User: Which surface of bacterial dTDP-4-dehydrorhamnose 3,5-epimerase does this nanobody cover?

Target: MQVIDQAIPAVKLVIPKRHGDARGWFSETYRADILAAHGVEDRFIQDNQSFSAQQGTVRGLHFQRHPFAQAKLIRVLAGAILDVAVDLRRDSPTYGRHVAVRLDASDGHQLYVPIGFGHGFCTLEPDTMVAYKVAGGVYSPEHDGNLLWNDPDLGIDWPVTEAEAQLSEKDKVAPRFADLPPLF

Starting nanobody: EVQLLESGGGEVQPGGSLRLSCAASGFTFSESWMSWYRQAPGKQREWVSTITRKGSTYYAESVKGRFTISRDNAKNTLYLQMSSLRAEDTAVYYCAKMLYYESGFGNSSRFYWGQGTLVTVKP

Co-folded model of the target and the binder:
């Protein structure tokens, strides 16, 4: 298992090893000991899964406020996504910057998104299935927060325009980055 | 009508280079993400590379460091510069534009595809 710092070093690309033979492959998709050796010491306590029928489905950008702030470890079980993490840590030198990574089922790459980041993705294929582990707080609707996915101040290069995207009503009307209170 | 026309395929020795081109029409090329896919005989079509409208690039691990995707928005043309070619790169290469369905109903079609251009790397 390799762990590679991204342009924002707190965000990490995780590459599990696949052990192949004529039947297919086996992979240890989560190793807490190996992740801890690379500074990912979060205790993952909840697993989530989503299914998106259409390509161009956008989910995000999402976070939870303290004390239910979340770290996530994202992988794709079927299809492909552009996975995005936005730095919401006010004192960070990369505040308001983002990392964007393609994740797909065929390579098994994963993205670690630490506490203090907004998270979202856009599906690049139909019938895309995403699984992710959550650390920190469990789902808490009272602490749920949103950030506008296509905010021009973030400058995220999404594969879809607003007219093309499949979005929830909540994600369509999320607050602008400039209007966020101090969160992290 | 979306049209994608690939060219530049041919035979090459191992370690050789080729440049593929894709002429695009029928849509706003400069606002679209564009991709290359390939299909070897008897294999499923696989993703090779993507370039975003802002010029960010993504590559499959099998081609990273050897292939370069680029675009010329003035000419509505997508390119794939292939170098250090190997026998396993032998395939029909397809230019692709992601298909979107704005009404929210399911769409099994994922991309507009060109006709493809054959790349053969001699053993």
């Amino acid at each position: 298992m390799q762990v590679i710092d991204q342009a924002i070093p707190a965000v990490k690309l995780v590459i599990p090893k696949r052990h192949g033979d004529a039947r297919g492959w086996f992979s240890e998709t989560y190793r807490a000991d190996i992740l801890a050796a690379h500074g990912v010491e979060d205790r993952f306590i909840q697993d989530n899964q989503s299914f998106s029928a259409q390509q161009g489905t956008v989910r995000g950008l999402h976070f939870q406020r303290h004390p239910f702030a979340q770290a996530k470890l994202i992988r794709v079980l079927a299809g492909a996504i552009l996975d995005v993490a936005v730095d919401l840590r006010r004192d960070s030198p990369t505040y308001g910057r983002h990392v964007a990574v393609r994740l797909d089922a065929s390579d098994g790459h994963q993205l670690y998104v630490p506490i203090g980041f907004g998270h979202g993705f856009c599906t690049l294929e139909p019938d895309t299935m995403v699984a992710y582990k959550v650390a920190g707080g469990v789902y808490s609707p009272e602490h749920d927060g949103n950030l506008l996915w296509n905010d021009p101040d973030l400058g995220i290069d999404w594969p879809v325009t607003e007219a093309e995207a499949q979005l929830s009503e909540k994600d369509k009307v999320a607050p602008r980055f400039a209007d966020l209170p101090p969160l992290f | 009508e979306v049209q994608l026309l690939e060219s530049g395929g041919g035979e090459v020795q191992p370690g050789g280079s080729l440049r593929l081109s894709c002429a695009a029409s029928g849509f706003t090329f400069s606002e679209s993400w564009m991709s290359w896919y390939r299909q070897a005989p008897g294999k499923q079509r696989e993703w090779v590379s993507t370039i975003t409208r802002k010029g960010s690039t993504y590559y499959a691990e099998s081609v990273k460091g050897r292939f370069t995707i680029s675009r010329d928005n003035a000419k509505n043309t997508l390119y794939l510069q292939m170098s250090s070619l190997r026998a396993e790169d032998t395939a029909v290469y397809y230019c692709a534009k992601m298909l979107y369905y704005e009404s929210g109903f399911g769409n099994s079609s994922r991309f507009y595809w060109g006709q493809g251009t054959l790349v053969t790397v001699k053993p």

Advisor: It covers the target's loop from Gly155 to Val160, the adjoining helix at Glu164, strand residues Leu82 and Arg102, and loop residues Gln55, Leu124 and Pro126. Numbering is sequential along each chain, not by an antibody scheme. All structures and binding effects here are computed predictions, not measurements.

User: Binder Arg110, in CDR3, rests against target Pro126 and hydrogen-bonds through its backbone to target Gln55. Would p.Arg110Thr strengthen the binder's grip?

Advisor: No, the predicted grip is far weaker than that of the start, which is the running best. No reliable pose emerges. Threonine branches close to the backbone, which may disturb the loop shape that reaches Gln55.

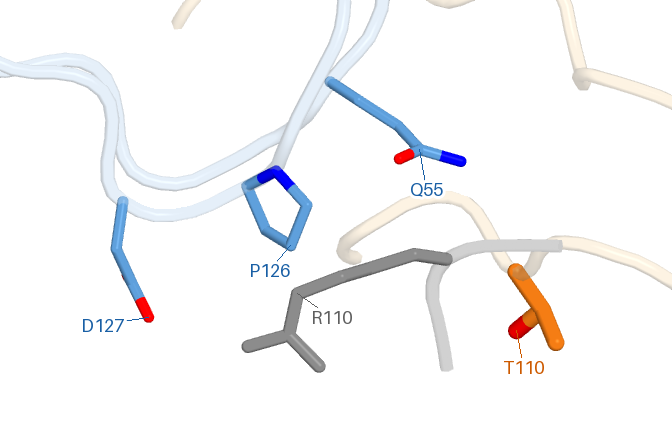
The p.Arg110Thr variant is overlaid on the earlier pose, with the old side chain gray, the new one orange, and target Gln55, Pro126 and Asp127 blue. Throughout, dashed lines are the polar contacts of just the one model drawn; some don't hold up in repeat predictions, and the text doesn't count them.

User: Binder Met98, in CDR3, lies against target Gln55 and Leu124. Evaluate p.Met98Leu: better binder, worse binder, or equivalent?

Advisor: A far worse binder, by prediction, with no dependable placement. Leucine is also hydrophobic, but its shorter, branched side chain may not fit where flexible methionine does.

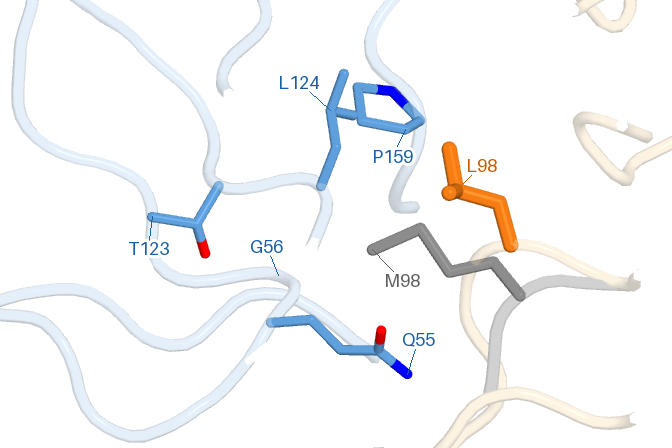
The p.Met98Leu site appears with target Gln55, Gly56, Thr123, Leu124 and Pro159.

User: Binder Tyr58, in CDR2, leans on target Leu82. Does p.Tyr58Glu weaken the interaction?

Advisor: Yes, it greatly weakens the modelled interaction, leaving the new contacts uncertain. A charged carboxylate is probably a poor replacement for an aromatic ring against leucine.

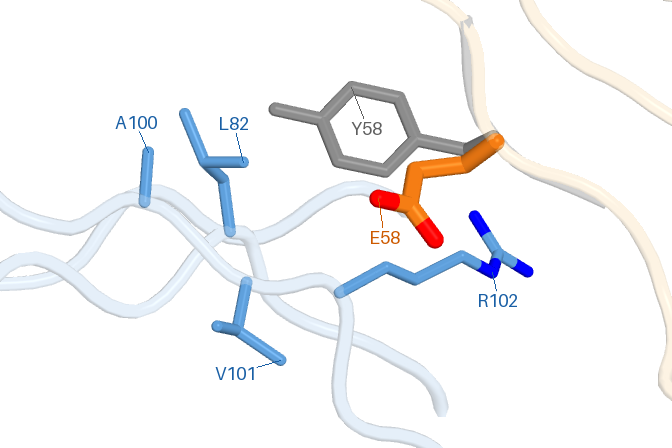
The p.Tyr58Glu variant is overlaid on the earlier pose beside target Leu82, Ala100, Val101 and Arg102.

User: Binder Arg53, in CDR2, hydrogen-bonds to the backbone of target Trp158. Would p.Arg53Ser strengthen the grip?

Advisor: No, it is expected to weaken it sharply. The pose is unresolved, but serine is plausibly too short to reach that backbone.

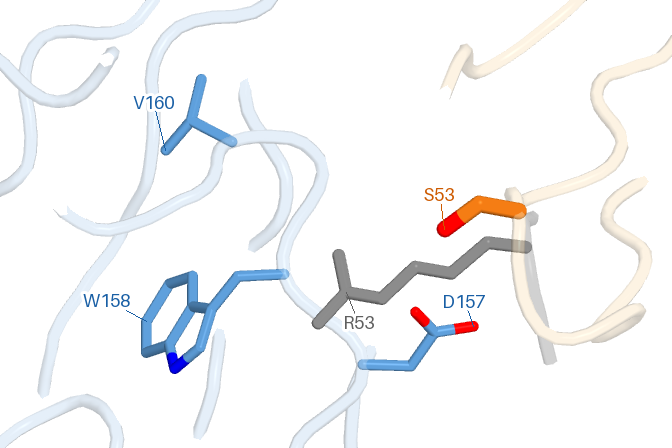
The p.Arg53Ser site appears with target Asp157, Trp158 and Val160.

User: Evaluate p.Arg53Tyr, replacing the same partner of target Trp158: better, worse, or equivalent?

Advisor: Far worse in the prediction, without a trustworthy pose. Size alone seems insufficient, since a rigid ring may not place a hydrogen-bond donor where arginine can.

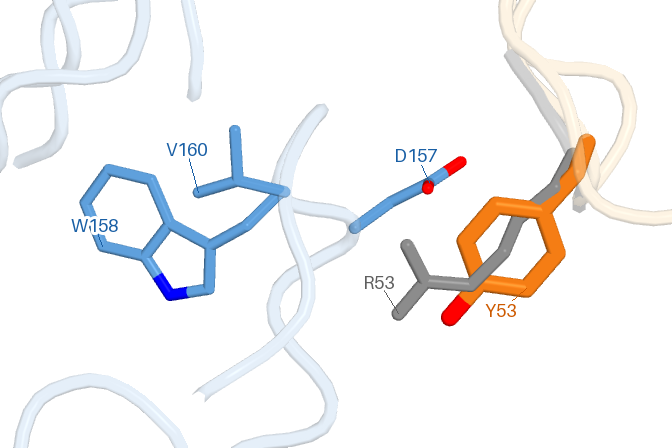
The p.Arg53Tyr site appears with target Asp157, Trp158 and Val160.

User: Back at binder Arg110, which touches target Gln55 and Pro126, does p.Arg110Gly weaken the interaction?

Advisor: No, the predicted interaction is essentially unaffected, and the start remains the running best. Glycine keeps the backbone bond to Gln55 and loses the Pro126 contact, while binder Arg53 gains a salt bridge to target Asp157. The side chain at 110 looks dispensable, suggesting that threonine's problem is its shape.

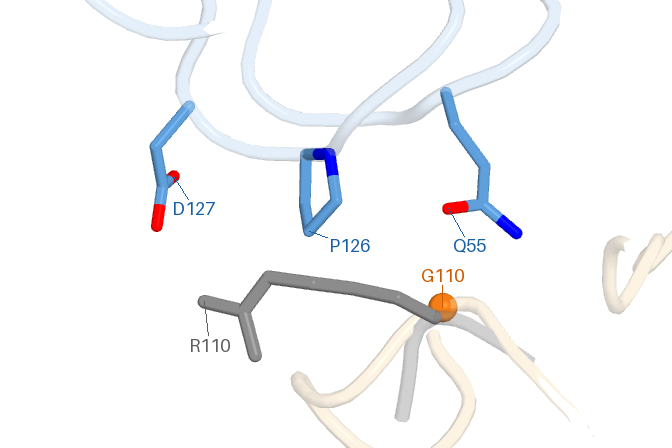
The p.Arg110Gly site appears with target Gln55, Pro126 and Asp127.

User: Would p.Arg53Asn, changing the residue bonded to target Trp158's backbone, strengthen the grip?

Advisor: No, computed binding is much weaker, and no convincing arrangement emerges. Asparagine can donate hydrogen bonds, but lacks arginine's reach and charge, either of which may matter.

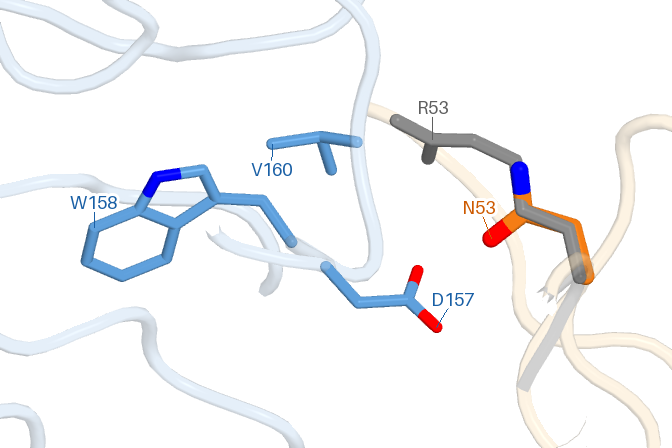
The p.Arg53Asn variant is overlaid on the earlier pose beside target Asp157, Trp158 and Val160.

User: Binder Glu102, in CDR3, only grazes target Ala163. Evaluate p.Glu102Phe: better, worse, or equivalent?

Advisor: Equivalent, by prediction, so glutamate stays. Phenylalanine finds no lasting target contact, which may explain why the ring adds nothing. Binder Tyr58 picks up a contact with target Val101, without evident benefit.

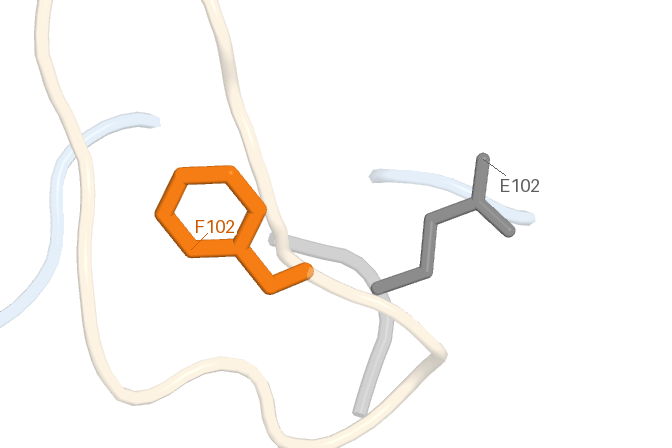
The p.Glu102Phe site shows the old binder overlaid on the new pose, with no target residue close enough to draw.

User: Binder Ser56, in CDR2, just brushes target Asp157. Does p.Ser56Asn weaken the interaction?

Advisor: No, the predicted interaction tightens greatly, and this variant becomes the running best. Asn56 hydrogen-bonds to Asp157. Its longer side chain probably bridges a gap that serine spans poorly, giving the carboxylate another donor.

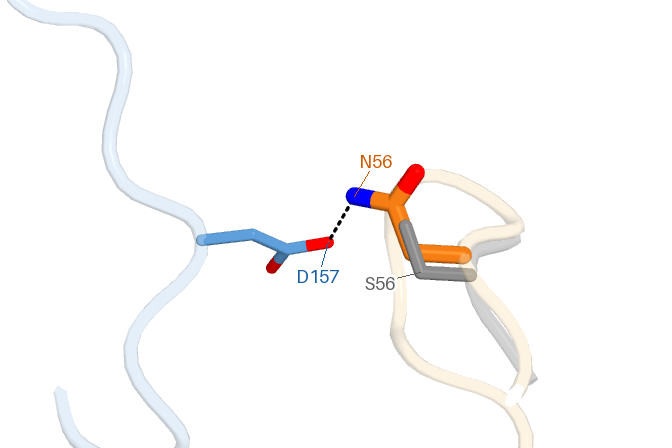
The p.Ser56Asn site appears with target Asp157.

User: With Asn56 carried forward, binder Met98 rests on target Gln55. Would p.Met98Leu strengthen the grip in this round?

Advisor: No, the modelled grip is again far weaker, with no settled pose. The gain in CDR2 apparently cannot offset the loss of methionine's fit in CDR3.

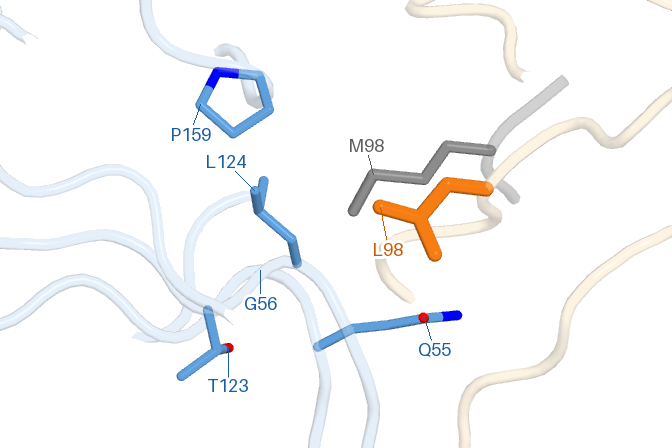
The p.Met98Leu site appears with target Gln55, Gly56, Thr123, Leu124 and Pro159.

User: Binder Thr52, in CDR2, both presses against and hydrogen-bonds to target Asp157. Evaluate p.Thr52Arg: better, worse, or equivalent?

Advisor: A far worse binder is predicted, and its placement is uncertain. Opposite charges attract, but arginine is probably too large for a position already touching the aspartate.

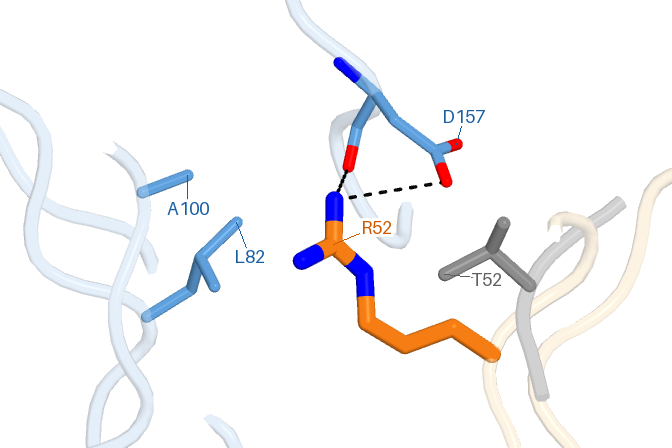
The p.Thr52Arg site appears with target Leu82, Ala100 and Asp157.

User: Does p.Thr52Val, at that same contact with target Asp157, weaken the interaction?

Advisor: Yes, the computed interaction weakens severely, and no reliable contacts can be assigned. Valine nearly matches threonine's shape but has a methyl in place of the hydroxyl, which points to the hydrogen bond as important.

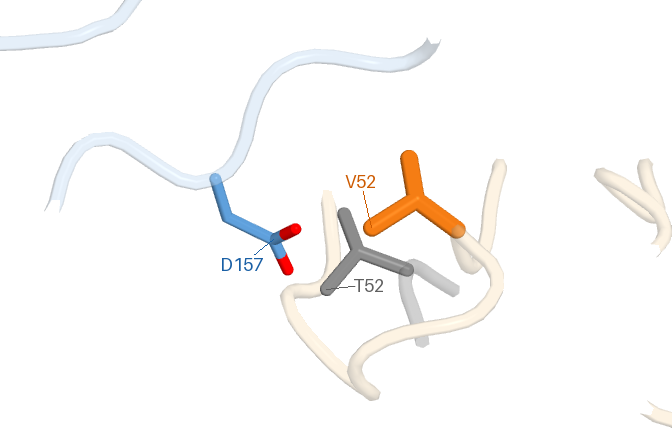
The p.Thr52Val site appears with target Asp157.

User: Would p.Thr52Gln, offering target Asp157 an amide instead of that hydroxyl, strengthen the grip?

Advisor: No, predicted binding falls steeply, without a credible pose. Glutamine's donor sits farther from the backbone, so this position seems to need short reach as well as polarity.

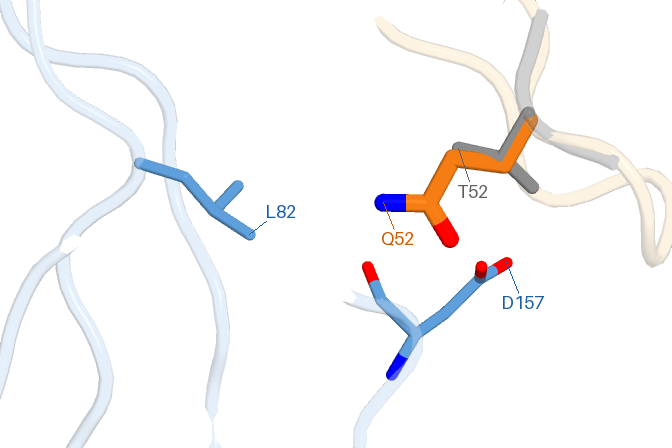
The p.Thr52Gln variant is overlaid on the earlier pose beside target Leu82 and Asp157.

User: In the running best, binder Tyr100, in CDR3, lies against target Glu164. Evaluate p.Tyr100Leu: better, worse, or equivalent?

Advisor: A better binder, by prediction, and the new running best. Leu100 touches both Val160 and Glu164 on the target. A compact hydrophobic side chain may nestle more easily against valine and the nonpolar stem of glutamate.

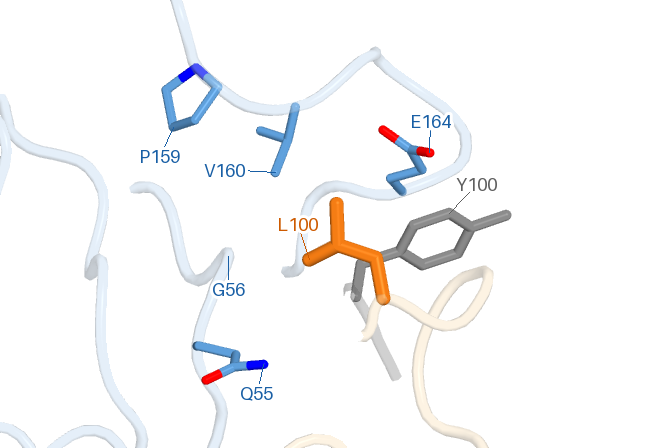
The p.Tyr100Leu site appears with target Gln55, Gly56, Pro159, Val160 and Glu164.

User: The binder now carries Asn56 and Leu100. Its CDR3 residue Leu99 hydrogen-bonds through the backbone to target Gln55. Does p.Leu99Ile weaken the interaction?

Advisor: No, the modelled interaction is essentially unaffected, and leucine stays. Isoleucine keeps the backbone bond, probably explaining the tolerance, although binder Trp33 loses its contact with target Asp157.

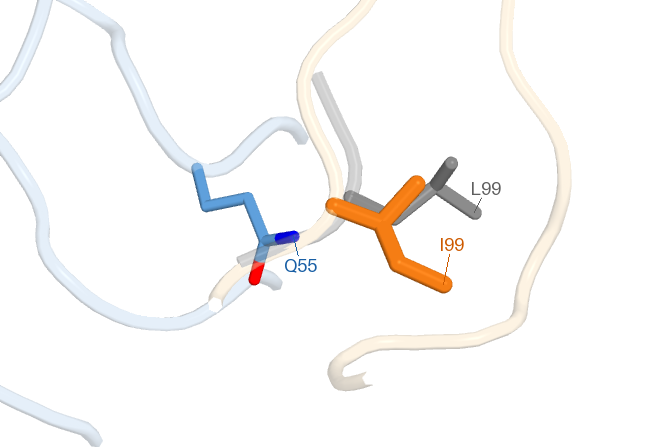
The p.Leu99Ile site appears with target Gln55.

User: Binder Arg53 now hydrogen-bonds to the backbones of target Trp158 and Pro159. Would p.Arg53Leu strengthen the grip?

Advisor: No, the expected grip is far weaker, with no clear pose. Leucine's side chain cannot donate hydrogen bonds, so it presumably forfeits those links.

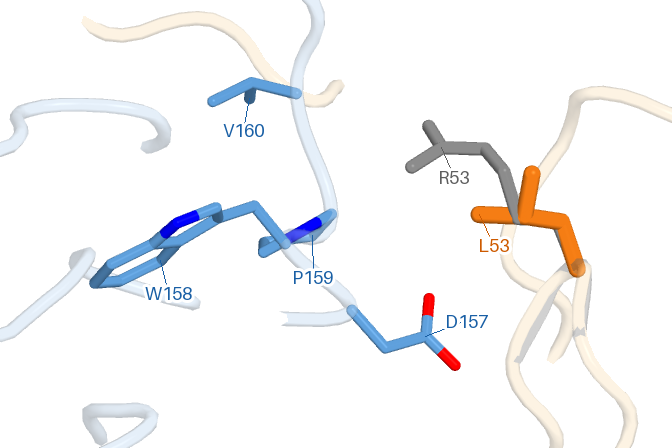
The p.Arg53Leu variant is overlaid on the earlier pose beside target Asp157, Trp158, Pro159 and Val160.

User: Which design ranks highest across these rounds?

Advisor: The one carrying p.Ser56Asn and p.Tyr100Leu. It is predicted to bind far better than the start, with moderate confidence in its modelled interface.

Its sequence is: EVQLLESGGGEVQPGGSLRLSCAASGFTFSESWMSWYRQAPGKQREWVSTITRKGNTYYAESVKGRFTISRDNAKNTLYLQMSSLRAEDTAVYYCAKMLLYESGFGNSSRFYWGQGTLVTVKP

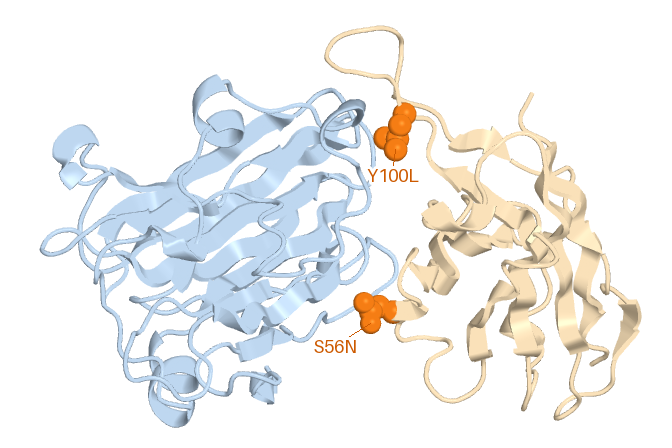
The whole complex shows the target in pale blue and the binder in pale orange, with the p.Ser56Asn and p.Tyr100Leu side chains as orange spheres.

User: What does this target want from a binder?

Advisor: The predictions favor hydrogen-bond donors of suitable length facing the target's loop around Asp157. In the binder's CDR2, that means threonine's short hydroxyl at 52 and asparagine's amide at 56 for the aspartate, plus long, positively charged Arg53 for the backbone just beyond it.

They also favor fitted nonpolar contacts: the binder's aromatic Tyr58 on target Leu82, its flexible Met98 on target Gln55 and Leu124, and its compact Leu100 on target Val160 and Glu164. Binder Trp33 spans target Leu82 and Asp157 to Pro159, binder Trp47 meets target Arg102, and binder Lys54 bonds to target Gly155's backbone, though no substitution tests these three.

Binder positions 99 and 110 hold target Gln55 through their backbones and allow some change, as does the peripheral position 102. The predictions argue against threonine at 110, leucine at 98, glutamate at 58, a longer or hydroxyl-free side chain at 52, and serine, tyrosine, asparagine or leucine at 53.